# A helical minibinder at the tryptophan loop of a DUF3800 protein

A tryptophan sits in a surface loop of a DUF3800 domain-containing protein from Burkholderiaceae, next to strands that carry a cysteine, a methionine and several polar side chains. This patch is the target site for a 93-residue minibinder.

Target sequence: MGVTIYLDESGCLGWKLDAPYQRGGSSRFFTLAAAIIPDGAEPVLERVVRGVYKHRGRSAHNELKSVQLSSGERMAFAGELAKIRAKRPDIRFVTITVRKEKANSAFRRSPNGLYNFMAKLLLLEVMSEYDSVCFIPDARSLKIELKHSLHEYLCTELAGCGAETMLQTTPWESRDSFSLQFVDWMAGIVWAHHEHRNGDAYKSASPSIAQRWLFF

Starting binder: RRFSEEEKALIREVFELSRELNRRLKAAGASPFRLFLAGRKLFVRFMEEHGVSKAFRRAFFESFDFPSFFESLGEDEEYARHARRLERFLASH

Modelled complex:
């Protein structure tokens, strides 16, 4: 049986930690977020995203990023996560957040290595439970080199743990996928809690998300 | 690796079914992303339901660029090109 996994990120992998974020500095936290979706369940996520565009009167051609969501929209989105989980427990939401200030210095020399390691910690066990995985990471966050290295890394790790999973990795632009935009918004809520202590939507969303923390 | 003529016939069948699905979805305004997801889902479910071997499924999915494949499958000229690619794959396996 197969699933589709959408992945996106919030924060950055820069290491300029001697200046405030967005004032010459890099973020202190970096979050990967994923939605694990059984075949045919994408409309469940897509309706939530489409609803926000409709409410704003905004064209879907003008993509709405998580940083542009209002506090009220973030709170409503957090409520939608809970509704989805209650009705469709086979749809899963997962995140992993790293505290970069405490990360092993070896990761500063290999930003792709940190991304891949976090993706493994987030997804490898889930992927190993399925015969087939359609993996759709956001193409904007992946350079061509990282796209190939992430796929090969996950394939190698699956083989190393004896999994028979057929992994297909197909990066897509989030402007073409409401499911990727959904994951962008989820990543943003979790990340903003850690980076900015902005917690109301996070507190509401967190029961619906299986979270991991790296180097906290 | 050699695959059975039954498996090859099944793949040809789902290839034809996916052409019809692609045309229907394009007529409904589906994006290339929607075409990719729907086509892949049809192939995966069909192969699982009909017992196509995991070895065949792996070789097939590794050999085809599914976004490109499903984006143009409903167009007659592109269908012919994809059909020729499919037959080369089947002949080599």
């Amino acid at each position: 049986m197969g699933v589709t996994i959408y992945l996106d990120e919030s924060g950055c992998l820069g290491w300029k930690l001697d200046a405030p974020y967005q004032r010459g500095g890099s973020s202190r936290f970096f979050t990967l977020a994923a939605a694990i979706i059984p075949d045919g369940a994408e409309p469940v996520l897509e309706r939530v995203v489409r609803g926000v565009y409709k409410h704003r009167g905004r064209s879907a051609h003008n993509e709405l990023k998580s940083v542009q969501l209002s506090s009220g929209e973030r709170m409503a989105f957090a409520g939608e996560l809970a509704k989805i989980r209650a009705k469709r427990p086979d749809i899963r939401f997962v995140t992993i957040t790293v505290r970069k200030e405490k990360a092993n210095s070896a990761f500063r020399r290999s930003p792709n290595g940190l991304y891949n390691f976090m993706a493994k910690l987030l997804l490898l066990e889930v992927m190993s439970e399925y015969d087939s995985v359609c993996f759709i990471p956001d193409a904007r966050s992946l350079k061509i080199e990282l796209k190939h290295s992430l796929h090969e890394y996950l394939c190698t790790e699956l083989a190393g743990c004896g999994a028979e999973t057929m992994l297909q990795t197909t990066p897509w632009e989030s402007r073409d996928s409401f499911s990727l935009q959904f994951v962008d918004w989820m990543a943003g809520i979790v990340w903003a809690h850690h980076e900015h202590r902005n917690g109301d939507a996070y507190k509401s969303a967190s029961p619906s998300i299986a979270q991991r923390w790296l180097f906290f | 690796r050699r695959f059975s003529e039954e498996e090859k016939a099944l793949i040809r069948e789902v290839f034809e079914l996916s052409r019809e699905l692609n045309r229907r979805l394009k007529a409904a305004g589906a994006s290339p992303f929607r075409l990719f997801l729907a086509g892949r889902k049809l192939f995966v479910r069909f192969m699982e339901e009909h017992g196509v071997s995991k070895a065949f499924r792996r070789a097939f999915f590794e050999s085809f660029d599914f976004p490109s494949f499903f984006e143009s499958l409903g167009e007659d000229e592109e269908y012919a090109r994809h059909a020729r690619r499919l037959e080369r794959f089947l002949a080599s396996h």

All structures here are models, and each verdict on tighter, weaker or unchanged binding comes from computation rather than measurement. Every round makes one or two swaps in the parent, the best design so far. The parent is replaced only when a variant comes out ahead in the prediction.

## The outskirts of helices 2 and 4

Round 1. The binder's Arg45, in helix 2, has no steady contact with the target. What does R45Y do?

Prediction: The variant binds more weakly. Tyr45 finds no steady partner either, so the contacts do not explain the loss.

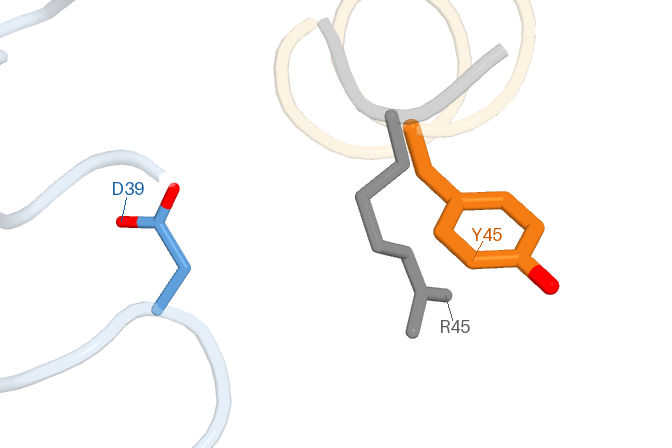
R45Y is shown near the target's Asp39, with the old side chain in gray, the new one in orange and target residues in blue. These views use one predicted model apiece and draw its polar contacts as dashes; the discussion ignores those that don't recur across predictions.

Round 2. The binder's Glu71, in helix 4, also lacks a lasting contact. How does E71S fare?

Prediction: Binding is about the same, and the parent stays. Ser71 is smaller and uncharged, but it too stands clear of the target.

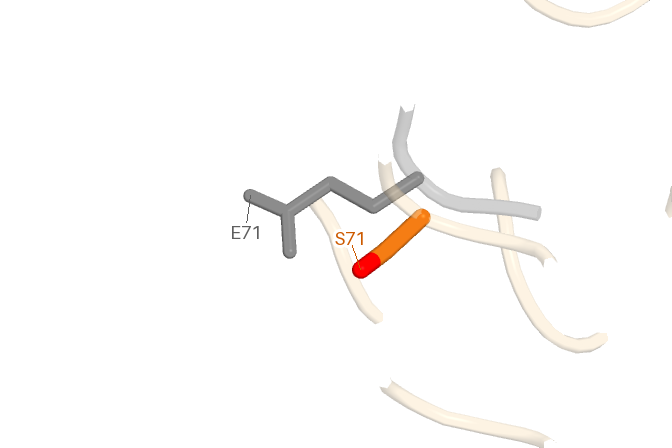
E71S is shown with no target residue close enough to draw.

Round 3. What if the binder's unpartnered Arg45 is changed by R45H?

Prediction: The variant comes out level with the parent and is not kept. His45 makes no steady contact. The arginine's charge therefore seems dispensable, though nothing at the interface shows why histidine is tolerated better than tyrosine.

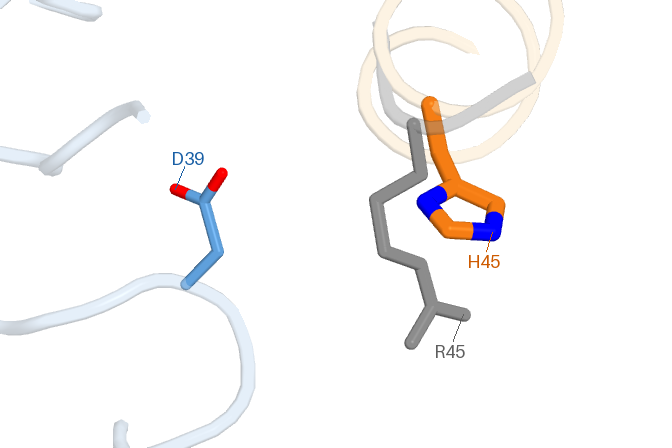
R45H is shown near the target's Asp39.

## The Trp172 loop and the Asp39 edge

Round 4. The binder's Pro67, in helix 4, lies against the target's Thr170 and Trp172. What follows from P67R?

Prediction: The variant binds more tightly and becomes the parent. Arg67 keeps that packing, donates a hydrogen bond to the backbone of the target's Pro171 and forms a salt bridge with Glu173. The likely advantage is arginine's dual nature: its carbon chain can rest on the tryptophan while its charged tip reaches polar groups that proline cannot engage.

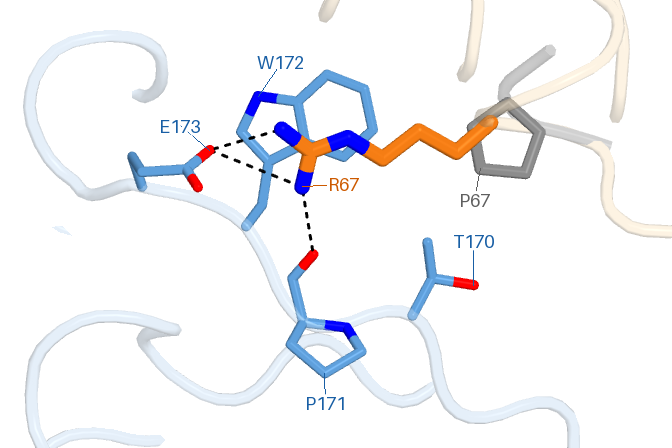
P67R is shown with the target's Thr170, Pro171, Trp172 and Glu173.

Round 5. In the new parent, the binder's Lys41 has no steady contact, while its Phe66 rests on the target's Gln168. How does K41H+F66M compare?

Prediction: The pair comes out ahead, and both swaps are carried forward. His41 settles against the target's Asp39, Met66 only grazes Gln168 and Thr170, and the binder's Arg67 loses its packing on Thr170. A compact ring may suit the Asp39 edge better than a mobile lysine, but neither swap is tested alone, so neither can claim the gain.

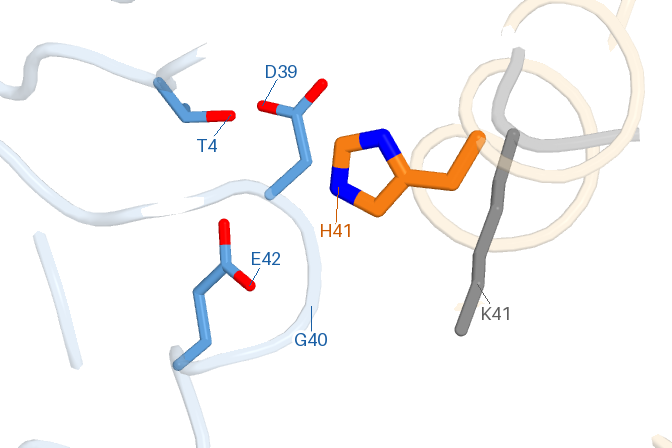
K41H is shown with the target's Thr4, Asp39, Gly40 and Glu42.

Round 6. The binder's Glu71 now just brushes the target's Trp172. What does E71S do in this setting?

Prediction: This time it binds more tightly, and the variant becomes the parent. Ser71 has no steady contact, and the binder's Phe61 leaves the target's Met166, so added contacts are not the explanation. Removing a negative charge near an acidic loop might help now that Arg67 engages that loop. Set beside round 2, this shows that a swap's predicted effect can depend on the rest of the design.

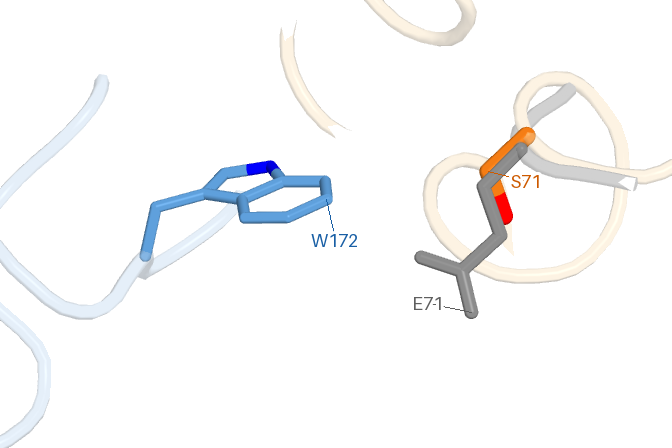
E71S is shown beside the target's Trp172.

## Helices 2 and 3 across the strands

Round 7. The binder's Phe36 covers the target's Cys134, Thr170 and Trp172, and its Phe61 lies on Gln168. What is the effect of F36L+F61M?

Prediction: Binding is far weaker, and the model cannot place the binder reliably. Replacing two flat rings with aliphatic side chains may leave the strands poorly covered, but this round cannot divide the effect between the swaps.

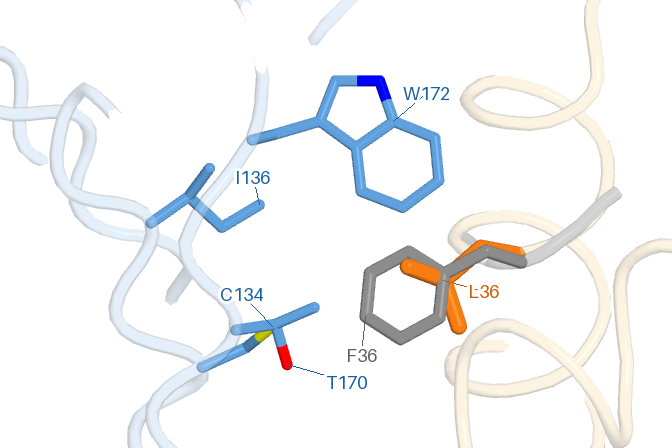
F36L is shown with the target's Cys134, Ile136, Thr170 and Trp172.

Round 8. How does F61W change things where the binder's Phe61, in helix 3, meets the target's Gln168?

Prediction: There is no clear change, so the parent stands. Trp61 still lies on Gln168, while the binder's Lys54 loses its salt bridge to the target's Asp131. The position apparently has room for a larger ring, with no net benefit.

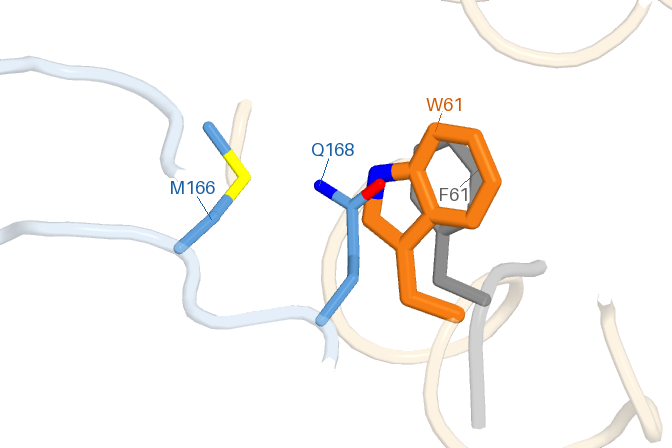
F61W is shown with the target's Met166 and Gln168.

Round 9. The binder's Phe33 nestles among the target's Tyr6, Ile136, Trp172, Asp176 and Ser177. Its Lys54 pairs with the target's Asp131 and Glu164. What comes of F33M+K54P?

Prediction: The variant falls far behind, with no trustworthy bound structure. Methionine lacks phenylalanine's ring, while proline removes a charge and can distort helix 3. Either or both could be responsible.

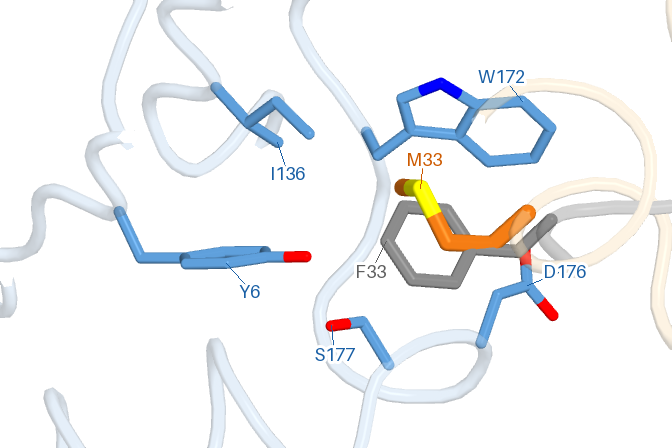
F33M is shown on the parent's pose with the target's Tyr6, Ile136, Trp172, Asp176 and Ser177.

Round 10. The binder's Arg40 forms a salt bridge with the target's Asp39, hydrogen-bonds to Ser132 and Gln168, and lies over Cys134. How does R40Q fare?

Prediction: It binds much more weakly, and its position on the target is uncertain. Glutamine can make hydrogen bonds, but it is shorter and neutral, so it probably cannot link the acidic loop residue to the strands as arginine does.

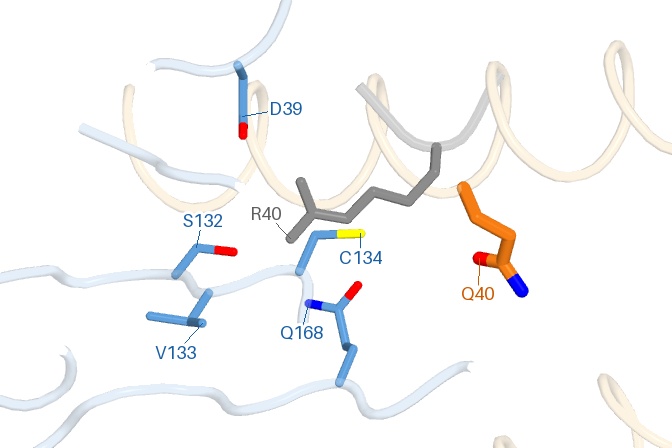
R40Q is shown on the parent's pose with the target's Asp39, Ser132, Val133, Cys134 and Gln168.

Round 11. What does F36M do on its own, where the binder's Phe36 spans the target's Cys134, Thr170 and Trp172?

Prediction: It comes out far behind. Met36 still touches Thr170 and Trp172 but no longer Cys134. Hydrophobicity alone seems insufficient, and the breadth of the ring is probably what fills this space.

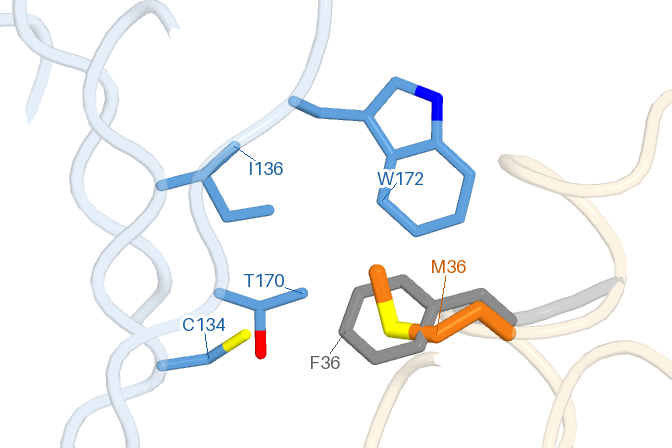
F36M is shown with the target's Cys134, Ile136, Thr170 and Trp172.

## The Trp172 and Met166 flanks

Round 12. The binder's Phe33 occupies the pocket between the target's Tyr6 and Trp172. Its Arg67 packs against Thr170 and Trp172, with polar links to Pro171 and Glu173. What happens with F33M+R67I?

Prediction: Binding weakens sharply. Met33 keeps the target's Ile136 and Trp172 but loses Tyr6, Asp176 and Ser177. Ile67 retains the packing without the polar links. Elsewhere, the binder's His41 gains a hydrogen bond to the target's Glu42, and Phe61 replaces Arg57 against the target's Met166. These gains apparently cannot offset the losses around the tryptophan, though each swap's share is unknown.

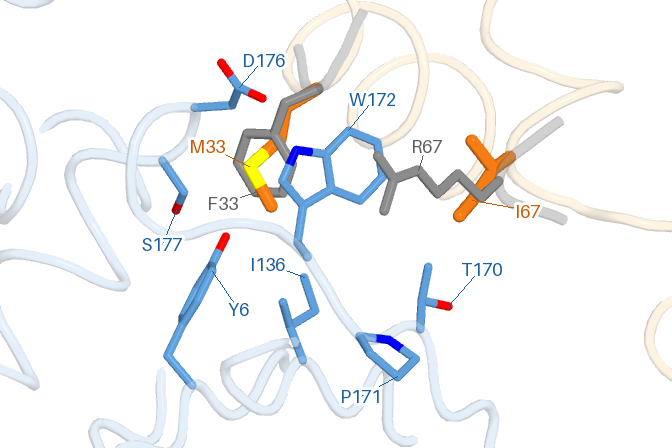
F33M+R67I is shown with the target's Tyr6, Ile136, Thr170, Pro171, Trp172, Asp176 and Ser177.

Round 13. The binder's Arg58, in helix 3, leans on the target's Met166. What is the result of R58V?

Prediction: The variant binds far more weakly and has no dependable placement. That one packing contact hardly accounts for so large a drop. Valine is short, is a poor helix former and removes a positive charge near the target's Glu164, any of which might contribute.

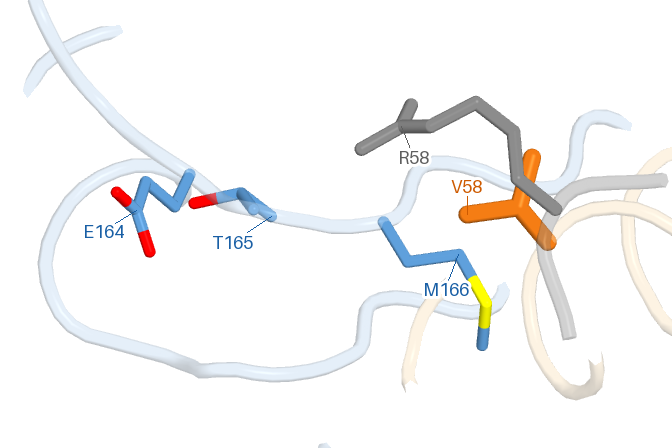
R58V is shown with the target's Glu164, Thr165 and Met166.

Round 14. The binder's Phe36 and Arg67 both touch the target's Thr170 and Trp172. Phe36 also reaches Cys134, and Arg67 reaches Pro171 and Glu173. How does F36L+R67T compare?

Prediction: It trails the parent by a wide margin. Leu36 and Thr67 each keep only Trp172, and the binder's Phe61 again takes over the target's Met166 from Arg57. The smaller side chains probably leave too much of this surface unengaged, in keeping with rounds 11 and 12, although neither swap is isolated.

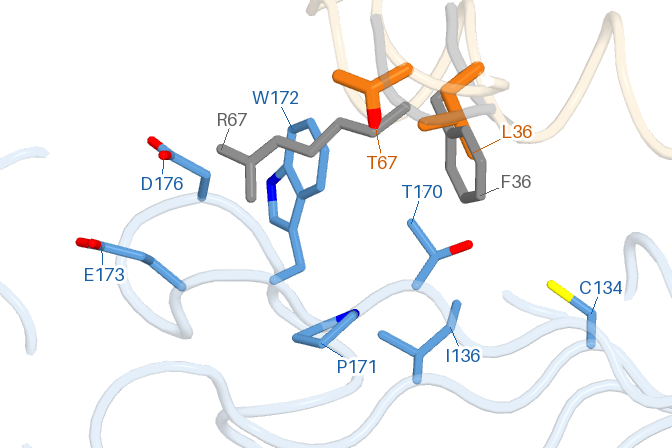
F36L+R67T is shown with the target's Cys134, Ile136, Thr170, Pro171, Trp172, Glu173 and Asp176.

## Helix 2 beside Glu42 and Asp39

Round 15. The binder's Leu37 sits against the target's Glu42. What does L37M change?

Prediction: The variant comes out behind. Met37 only skims the target's Thr4, Tyr6, Glu42 and Ile136. The binder's Met66 gains packing on the target's Gln168, but its Arg40 and Lys54 lose their salt bridges to Asp39 and Glu164, respectively. The longer side chain may shift how the binder sits without finding a snug fit of its own.

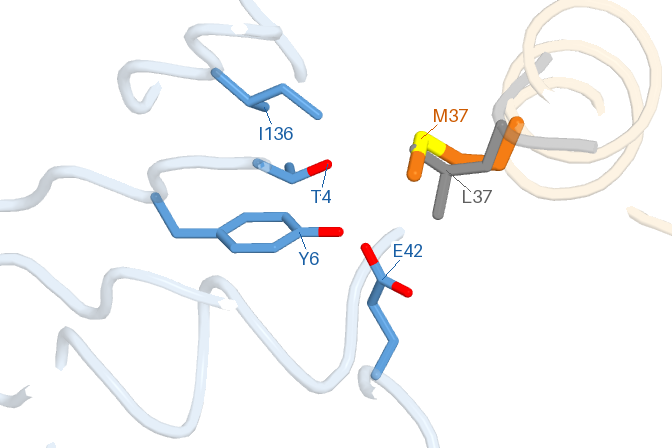
L37M is shown with the target's Thr4, Tyr6, Glu42 and Ile136.

Round 16. The binder's Arg40 connects the target's Asp39, Ser132, Cys134 and Gln168. What does R40M do there?

Prediction: Binding is much weaker, and no reliable complex emerges. Methionine resembles arginine's stalk but lacks its charged, hydrogen-bonding tip, which suggests that packing over Cys134 is not enough.

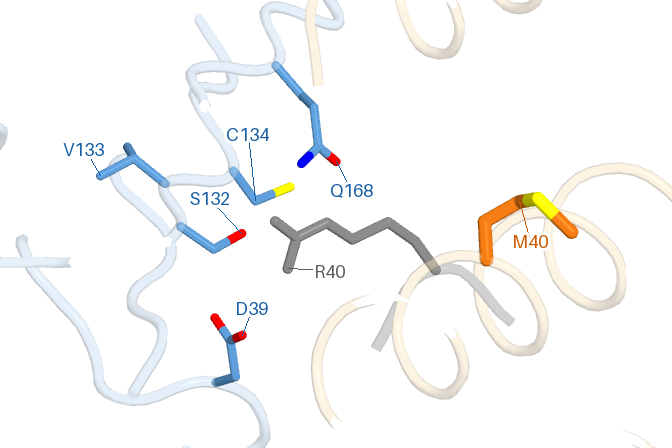
R40M is shown on the parent's pose with the target's Asp39, Ser132, Val133, Cys134 and Gln168.

Round 17. With the binder's Arg40 holding those same partners in the parent, how does R40Y fare?

Prediction: This variant also lands far behind, without a credible placement. Tyrosine offers length and a hydroxyl but no positive charge. Together with glutamine and methionine, it points to a need for arginine's combination of reach, charge and hydrogen-bond donors.

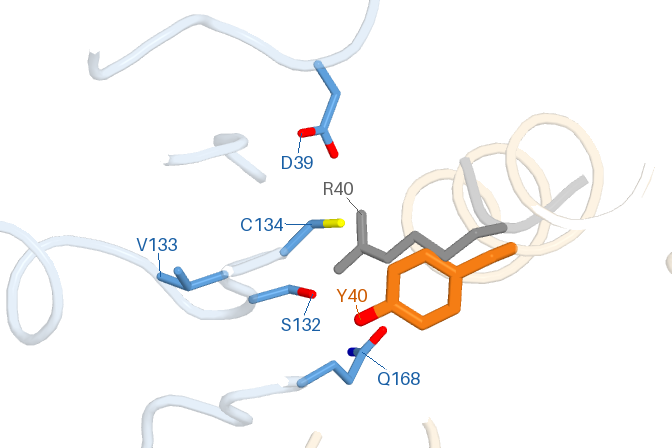
R40Y is shown on the parent's pose with the target's Asp39, Ser132, Val133, Cys134 and Gln168.

## The whole interface

The best design is the parent from round 6, carrying K41H+F66M+P67R+E71S. It is predicted to bind much more tightly than the starting binder, and its interface is modelled with confidence.

Final binder: RRFSEEEKALIREVFELSRELNRRLKAAGASPFRLFLAGRHLFVRFMEEHGVSKAFRRAFFESFDMRSFFSSLGEDEEYARHARRLERFLASH

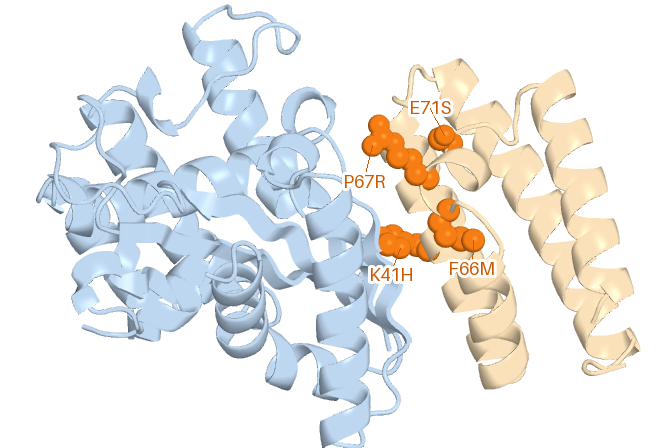
The final complex is shown with the target in pale blue, the binder in pale orange and the side chains that differ from the start as orange spheres.

The predictions favor surrounding the target's Trp172 with aromatic rings and an arginine. The binder's Phe36 spans from the tryptophan to Cys134, and Phe33 fills the pocket toward Tyr6, although position 33 is changed only in pairs. Arg67 adds polar links to the target's Pro171 backbone and Glu173.

Along the strands, the predictions strongly favor arginine at binder position 40, tying the target's Asp39 to Ser132 and Gln168. In helix 3, Arg58 lies with Arg57 on the target's Met166, and Lys54 pairs with Asp131 and Glu164. Position 61 accepts phenylalanine or tryptophan over the target's Gln168. At the margins, the binder is predicted to do better with Leu37, with His41 and Met66 as a pair, and with Ser71 once the other retained swaps are present.

The changes to avoid, by these predictions, are aliphatic replacements for the binder's Phe36, neutral replacements for Arg40, valine at 58, methionine at 37 and tyrosine at 45. Paired swaps that remove Phe33, Lys54 or Arg67 are also disfavored.